Client: The target is a CASTOR ACT domain-containing protein from Schizophyllaceae, possibly just one domain: MPPPSDHPCLHLQAVDVPFYTVKYDPADGVPPWVSERLVQNSKQFFSVTKTYDEISVAFEDFEGVPDISKAEEWRAIKIAGPMEFGEHLVGVVSEFTEALKKAKIGVYVVSTWNTDWILIPAAKFQEAQVALKSDGWRFKE

The starting design is an 85-residue minibinder: GTLEDLIAELQDLAEWLAEYAAGRPLELTEETRDGNVVTLTLSLETEEEVYVLTATAIYEEDENGDAEPVRLRFDYSERPSPGAQ

Folding the sequences together gives this model.
């Protein structure tokens, strides 16, 4: 169940532009295009996570992206915010993803300090928005 | 929306979060306003526990007097009641 609220800060924000994801082997290191993008002065979404098993990149489309990195296209939804939760309120965001889980829509989650970004397959984006609205979520206009 | 609209919506969200965290409804017991900061305290004191959820909004007013939240923060705690000993 979503929070009961009509205030825009508490609504969902659809980010209806192309996003892509790509994975690299840590043994191969971070590709130059990734490190170059990180240092660029841009406000577009760009996320790099390095783990023991992978270098995972999620990004908003931009000029200069290698074509091979555009294999699967996504769109994004986030809680508009800004909202911060103290440590005793963990798990609140799971209510958001439950609606998509019930609709059998797979997601790619990018968690940051301030919020979670939910990437949704581009082909399912309208269906996802319908599912969220049917569950009682409201979108920022 | 007005500041009162913002406060009403903040209270609704705080009540939902309080029930989520405490497993029971909490009631608004304090509202403070200091400059552009509004704080709501939802609480319940039983014989054994005091449950507290604090909701804080920092907002800006536009030229029409509408309040736009810039930051919202929620904190929850439980403490033994003073009379539980």
């Amino acid at each position: 169940m979503p929070p009961p609220s009509d205030h825009p800060c508490l609504h969902l924000q659809a980010v209806d532009v192309p996003f892509y994801t790509v994975k690299y082997d840590p043994a191969d290191g971070v590709p130059p295009w990734v490190s170059e993008r990180l240092v660029q002065n841009s406000k577009q979404f760009f996320s790099v996570t390095k783990t023991y098993d992978e270098i995972s990149v999620a990004f908003e489309d931009f000029e200069g992206v290698p074509d091979i990195s555009k294999a699967e296209e996504w769109r994004a939804i986030k809680i508009a915010g800004p909202m911060e939760f103290g440590e005793h309120l963990v798990g609140v965001v799971s209510e958001f993803t439950e609606a998509l889980k019930k609709a059998k829509i797979g997601v790619y989650v990018v968690s940051t300090w301030n919020t979670d970004w939910i990437l949704i397959p581009a082909a399912k984006f309208q269906e996802a928005q319908v599912a969220l609205k049917s569950d009682g979520w409201r979108f920022k206009e | 929306g007005t500041l009162e609209d913002l406060i009403a919506e903040l209270q609704d969200l705080a009540e939902w979060l309080a029930e989520y965290a405490a497993g029971r409804p909490l009631e608004l017991t304090e509202e403070t306003r200091d400059g552009n900061v509004v704080t709501l305290t939802l609480s319940l004191e039983t014989e054994e526990e005091v449950y507290v959820l604090t909701a804080t909004a920092i907002y800006e007013e536009d030229e029409n007097g509408d309040a736009e939240p810039v930051r919202l923060r929620f904190d929850y705690s439980e403490r033994p009641s003073p009379g539980a000993q």

What is the site like?

Consultant: It spans the target's N-terminal stretch, P3 to L10, the loop from G81 to V90, and helical V92 and E95. All structures and binding changes here are computed, not measured. The starting binder has no reliably predicted pose.

Client: Are the binder replacements E9→H in helix 1 and F74→K in strand 4 likely to reinforce the interaction?

Consultant: No, they likely undermine it. Neither design docks convincingly, so contacts cannot say why.

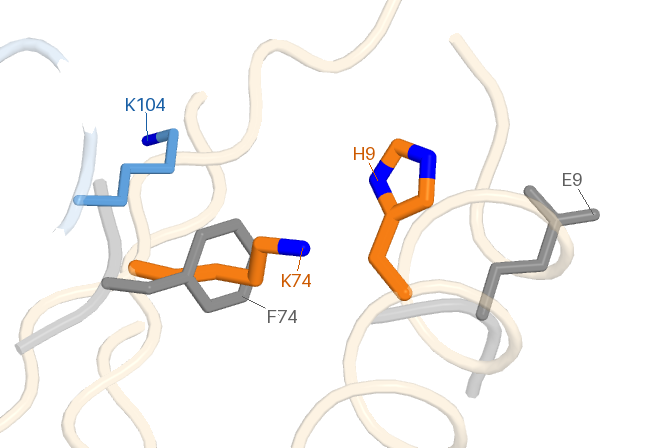
E9→H and F74→K near target K104, with the old binder overlaid on the new pose, old side chains gray, new ones orange and target residues blue. Here and below, any dashes link polar atoms that lie close in one sampled model; the discussion ignores those that don't recur across predictions.

Client: How would Y20→H in helix 1, with V70→K and L72→M in strand 4, change engagement?

Consultant: Predicted engagement is about unchanged, and the pose stays uncertain. The starting design remains the running best.

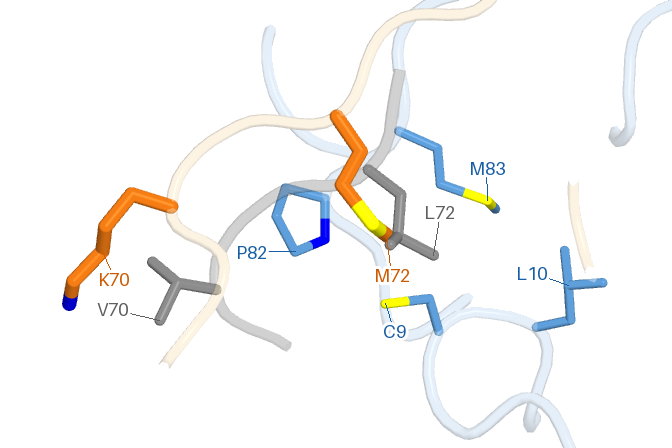
V70→K and L72→M beside target C9, L10, P82 and M83.

Client: Does the strand 4 mutant A67→R, L72→D, F74→M outperform the running best?

Consultant: No, it is predicted to underperform. It adds two charges and removes an aromatic ring, without finding a dependable pose.

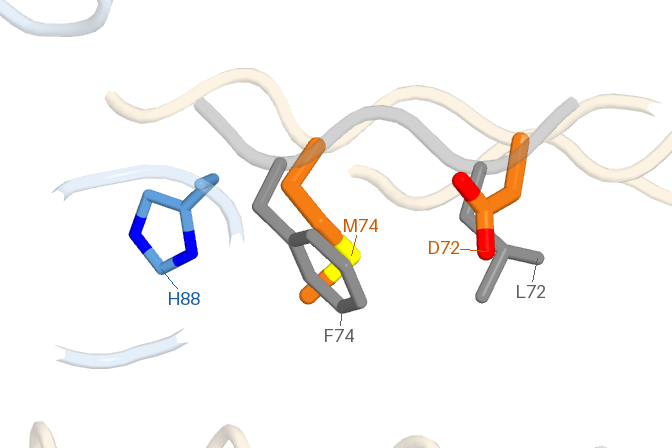
L72→D and F74→M near target H88, with the old binder overlaid.

Client: Is binding stronger or weaker with L53→D in strand 3 plus P69→S and Y76→V in strand 4?

Consultant: Weaker, in the prediction. The sheet loses hydrophobic bulk, but no trustworthy contacts link that to the result.

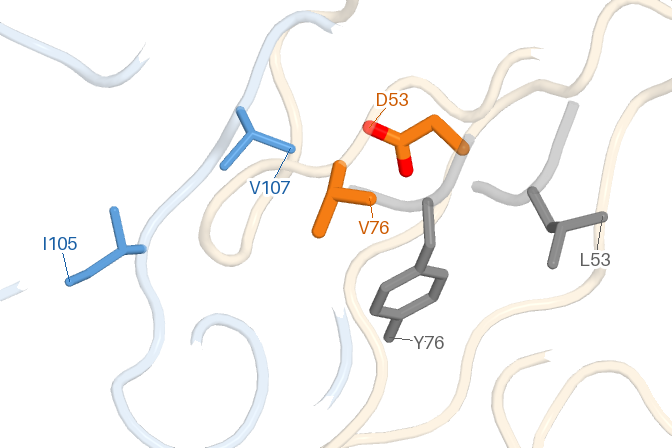
L53→D and Y76→V near target I105 and V107, with the old binder overlaid.

Client: How would you classify P69→E, R73→K and Y76→R, all in strand 4?

Consultant: As affinity-reducing, by the model. The strand carries more charged groups, and docking remains unresolved.

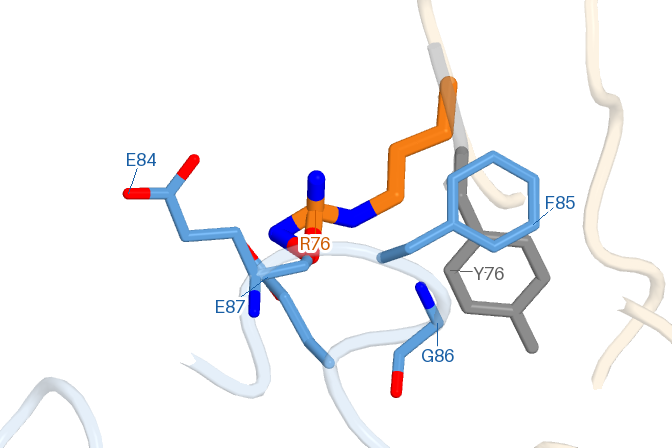
Y76→R near target E84 to E87, with the old binder overlaid.

Client: Are E9→L, W16→F and Y20→L in helix 1 likely to reinforce the interaction?

Consultant: No, they likely undermine it. This less polar helix still has no settled placement.

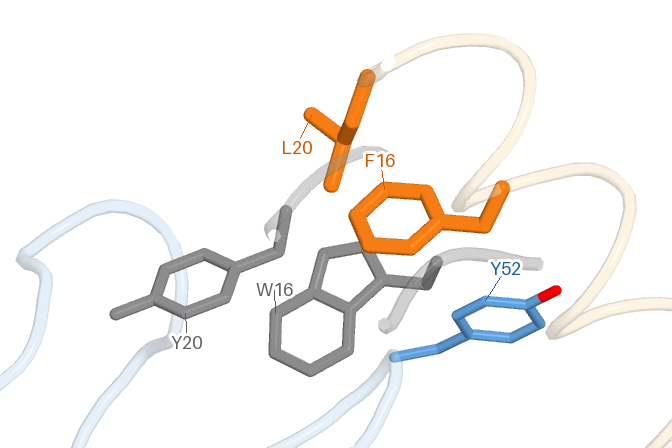
W16→F and Y20→L near target Y52, with the old binder overlaid.

Client: How would A21→T in helix 1 and D75→I in strand 4 change engagement?

Consultant: They are expected to weaken it. Both introduce beta-branched side chains, but there is no credible interface to interpret.

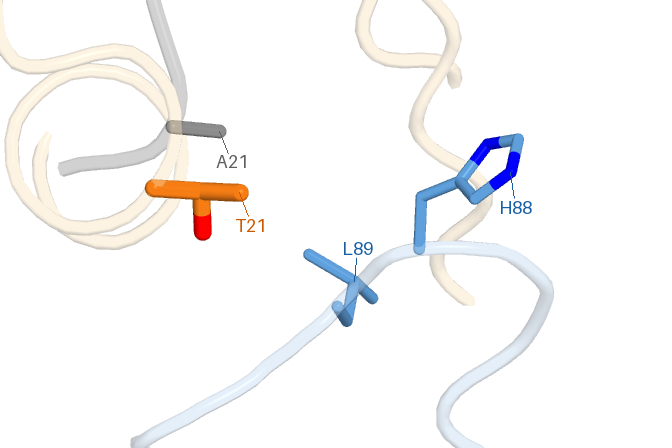
A21→T near target H88 and L89.

Client: Does P69→A, R71→D, F74→L in strand 4 beat the running best?

Consultant: No, it is predicted to fall short, again without a firm pose. Every mutant replacing binder F74 has fared worse, though always with other changes.

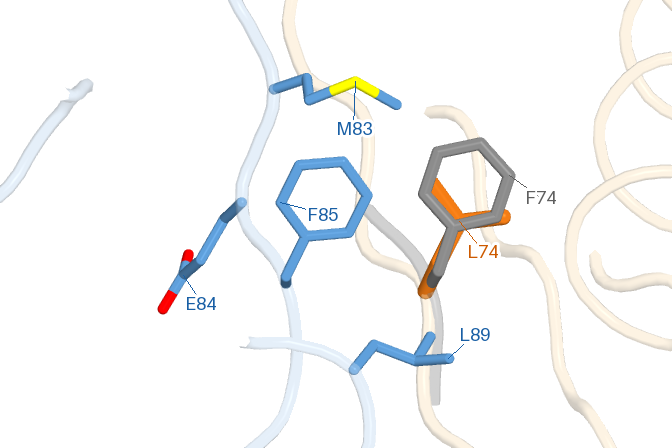
F74→L beside target M83, E84, F85 and L89.

Client: Stronger or weaker with E9→L and L13→R in helix 1?

Consultant: Weaker, as modelled. The charged and hydrophobic positions trade places, and no clear pose explains the drop. The starting design stands.

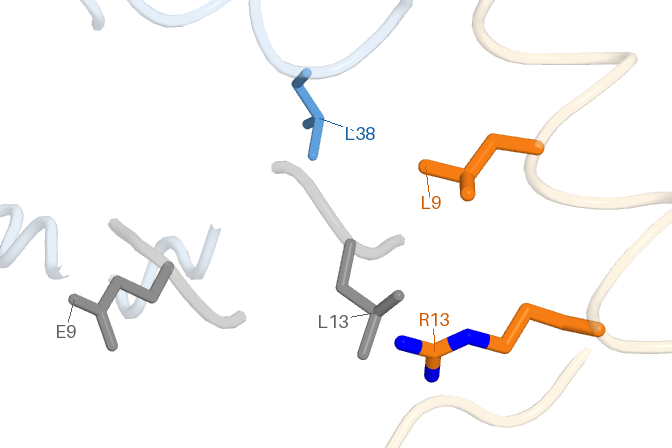
E9→L and L13→R near target L38, with the old binder overlaid.

Client: How do you classify L13→F in helix 1 with L72→Q in strand 4?

Consultant: As affinity-enhancing in the prediction, and a well-defined pose appears. Binder F13 nestles against target H7, C9, L10 and F85. Binder Q72 hydrogen-bonds to the backbone of target P82 and pairs backbone to backbone with target E84. A ring filling a hydrophobic patch and a polar anchor beside it may work together. This becomes the running best.

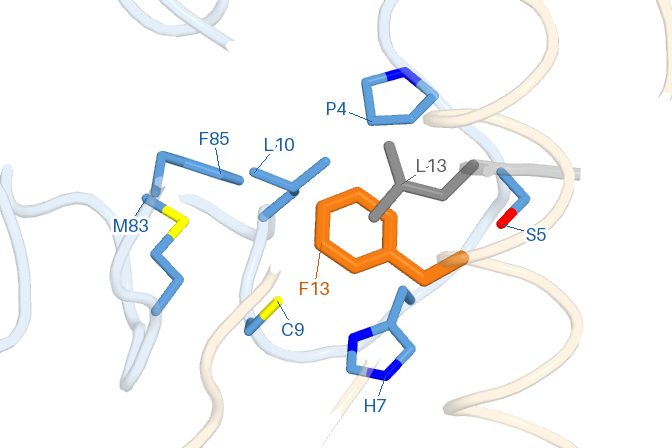
L13→F among target H7, C9, L10, M83 and F85.

Client: Are D12→S and F13→L in helix 1 likely to reinforce the interaction?

Consultant: No, they likely undermine it severely, and the pose dissolves. Binder D12 has no consistent contact to lose, so the likelier cause is leucine covering less of the patch than F13 does.

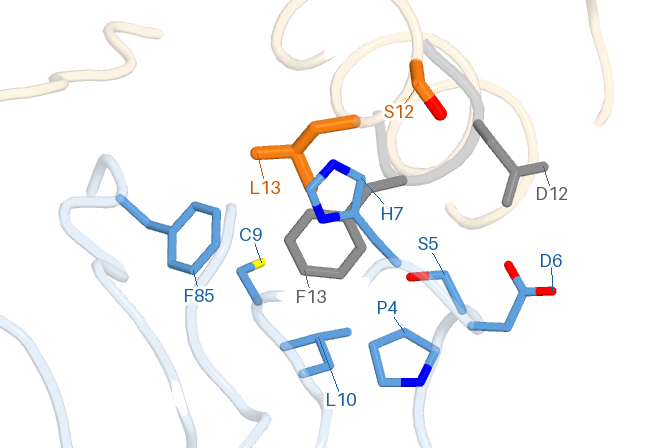
D12→S and F13→L near target P4 to H7, C9, L10 and F85.

Client: How would L6→F, E19→R and Y20→N in helix 1 change engagement?

Consultant: They greatly strengthen predicted engagement, and all carry forward. Binder F6 rests on target H7 and P8, which leucine does not steadily reach. Position 19 stays out of contact, and position 20 gives up target V92. Binder E9 moves from target P8 to D6, despite their like charges, and gains a backbone hydrogen bond with target S5, while binder F13 leaves H7. The new ring plausibly helps, though its share cannot be separated.

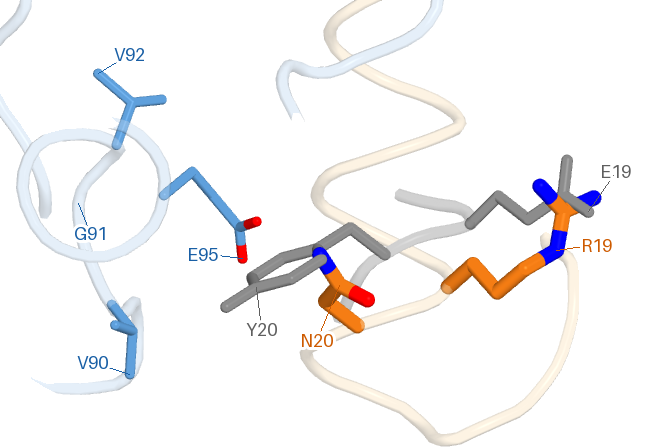
E19→R and Y20→N near target V90, G91, V92 and E95.

Client: Does E9→Y with L10→S in helix 1 outperform the running best?

Consultant: No, it is predicted to underperform. Tyrosine removes the charge conflict with target D6 and adds packing on P8, but the bond to S5 goes. Serine only grazes target H7, where leucine lies snugly. Those losses seem to outweigh the gains.

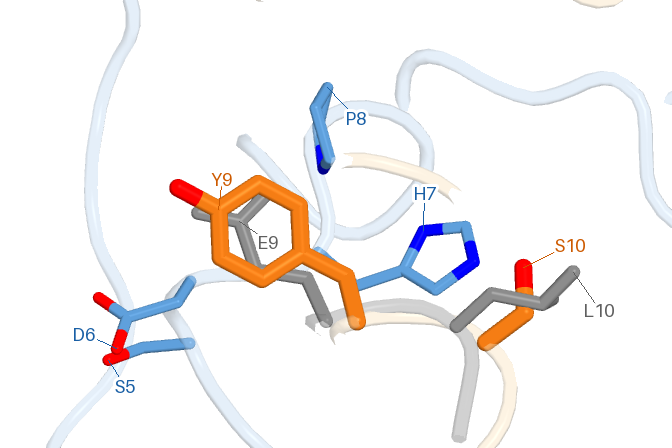
E9→Y and L10→S beside target S5, D6, H7 and P8.

Client: Stronger or weaker with Q11→E in helix 1 and Q72→M in strand 4?

Consultant: Far weaker by prediction, with no reliable pose. Binder Q11 has no lasting contact, whereas Q72 now hydrogen-bonds to target H7 as well as P82 and E84. Methionine lacks the amide, which suggests that side-chain bonding matters here.

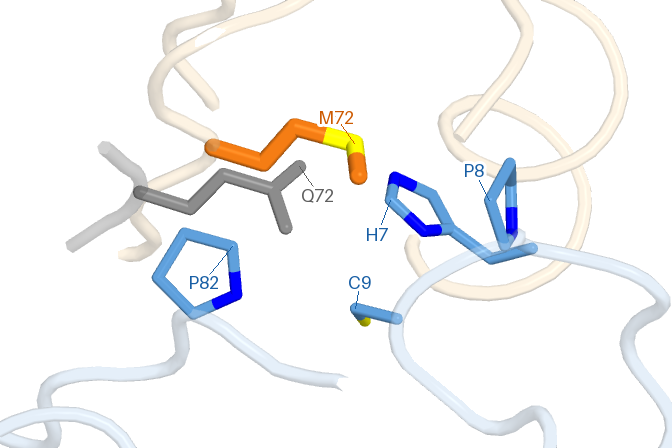
Q72→M overlaid on the earlier pose, beside target H7, P8, C9 and P82.

Client: How do you classify G1→M at the N-terminus with D12→N in helix 1?

Consultant: As affinity-enhancing, computationally, and both are kept. Binder M1 reaches target P8, which glycine does not. N12 leans on target S5 as aspartate does, minus the charge. Binder E9 gains hydrogen bonds to target S5 and the backbone of D6, and its close charge conflict disappears. Extra packing and less negative charge near D6 could both contribute.

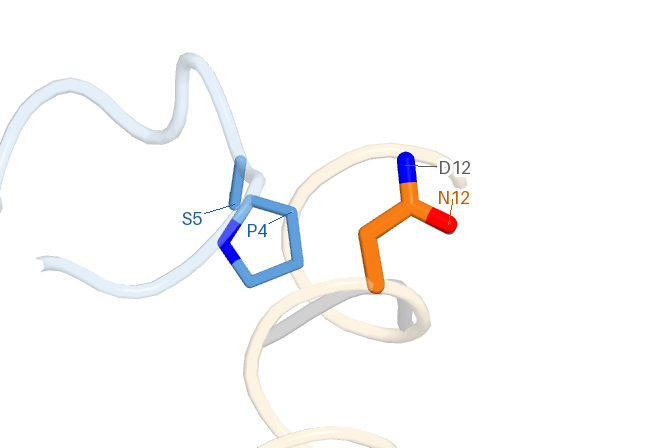
D12→N beside target P4 and S5.

Client: Are L10→F and F13→A in helix 1 likely to reinforce the interaction?

Consultant: No, they likely undermine it heavily, and the pose is lost. In the running best, binder L10 touches target H7, and binder F13 sits among target P3, C9, L10, M83, F85 and V92. Alanine cannot fill that space, and a ring at position 10 apparently fails to compensate.

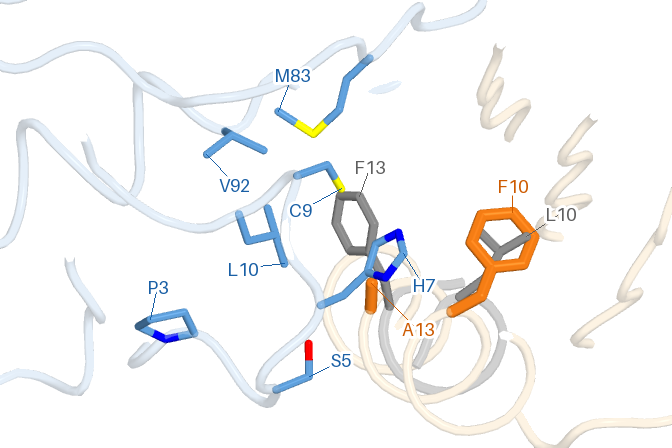
L10→F and F13→A near target H7, C9, L10, M83 and V92.

Client: How would E61→I in strand 3 and V70→I in strand 4 change engagement?

Consultant: They strengthen modelled engagement, giving a new running best. The contacts explain little: position 61 stays off the interface, and position 70 only brushes target P82 either way. Binder F6 does firm up against target P8. Isoleucine suits strands, so a steadier sheet is one possibility.

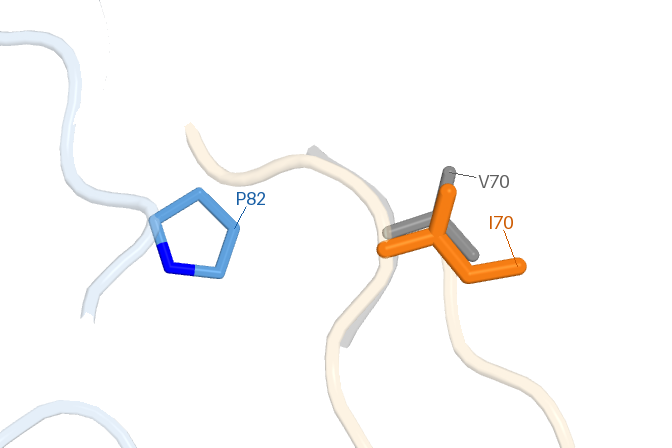
V70→I beside target P82.

Client: Does F6→I in helix 1 with Q72→M in strand 4 beat the running best?

Consultant: No, it is predicted to fall far below. Isoleucine loses target P8 and scarcely reaches H7. Methionine packs against target H7, C9 and M83 and pairs its backbone with P82 and E84, but cannot hydrogen-bond to H7. Binder L10, F13 and P69 also lose packing. Either replacement could be responsible.

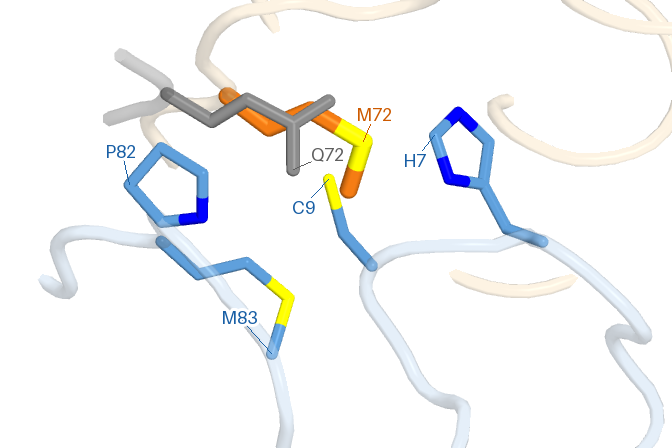
Q72→M among target H7, C9, P82 and M83.

Client: Stronger or weaker with E68→A and Q72→I in strand 4?

Consultant: Much weaker, as predicted. Position 68 loses only a glancing contact with target P8. Isoleucine at 72 pairs through its backbone and touches target M83, but again the H7 bond goes. Binder F6 loses target P8, and binder E9 trades its S5 bonds for repulsion near D6, despite new packing by binder W16 and P69. Glutamine may help hold the target's N-terminal stretch in register.

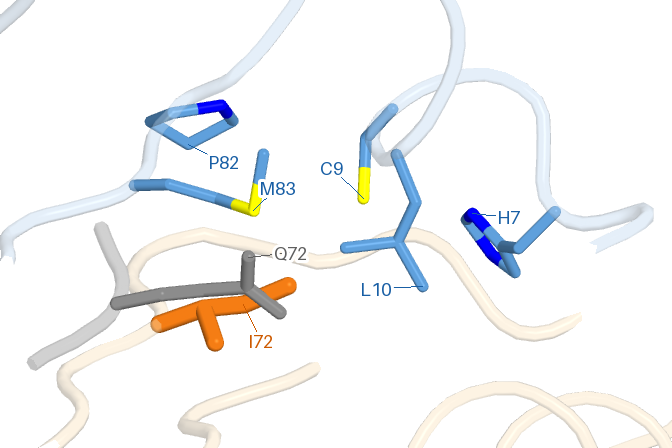
Q72→I among target H7, C9, L10, P82 and M83.

Client: Which design is best overall?

Consultant: The one carrying G1→M, L6→F, D12→N, L13→F, E19→R, Y20→N, E61→I, V70→I and L72→Q. Its interface is confidently modelled, and its predicted binding is far better than the start's.

Its sequence is: MTLEDFIAELQNFAEWLARNAAGRPLELTEETRDGNVVTLTLSLETEEEVYVLTATAIYEIDENGDAEPIRQRFDYSERPSPGAQ

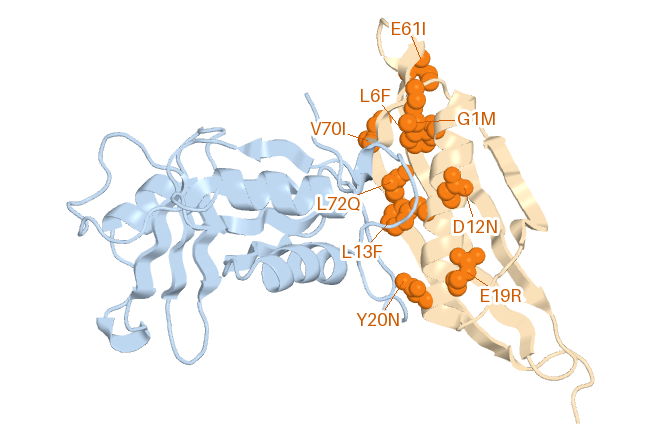
The final complex, with the target pale blue, the binder pale orange and side chains that differ from the start as orange spheres.

Client: What does this target want from a binder?

Consultant: The predictions favor a helix and a strand gripping together. On the helix, they favor phenylalanine at 13 in the hydrophobic patch around target C9, L10, M83 and F85, with binder W16 alongside on target P3, P4, V92 and E95. Binder M1, F6 and L10 supply nonpolar cover for target H7 and P8, while binder E9 hydrogen-bonds to target S5 and D6.

On the strand, they favor glutamine at 72, bonding to target H7 and P82. The backbones of binder Q72 and F74 pair with the target at E84 and G86, and binder R71 and R73 form salt bridges with E84. Binder F74 covers target M83 and F85, and binder L53 and Y76 meet target L89.

The predictions argue against smaller side chains at binder positions 6, 10 and 13, hydrophobic ones at 72, and probably negative charge crowding target D6. Every mutant combines replacements, so each preference is an inference.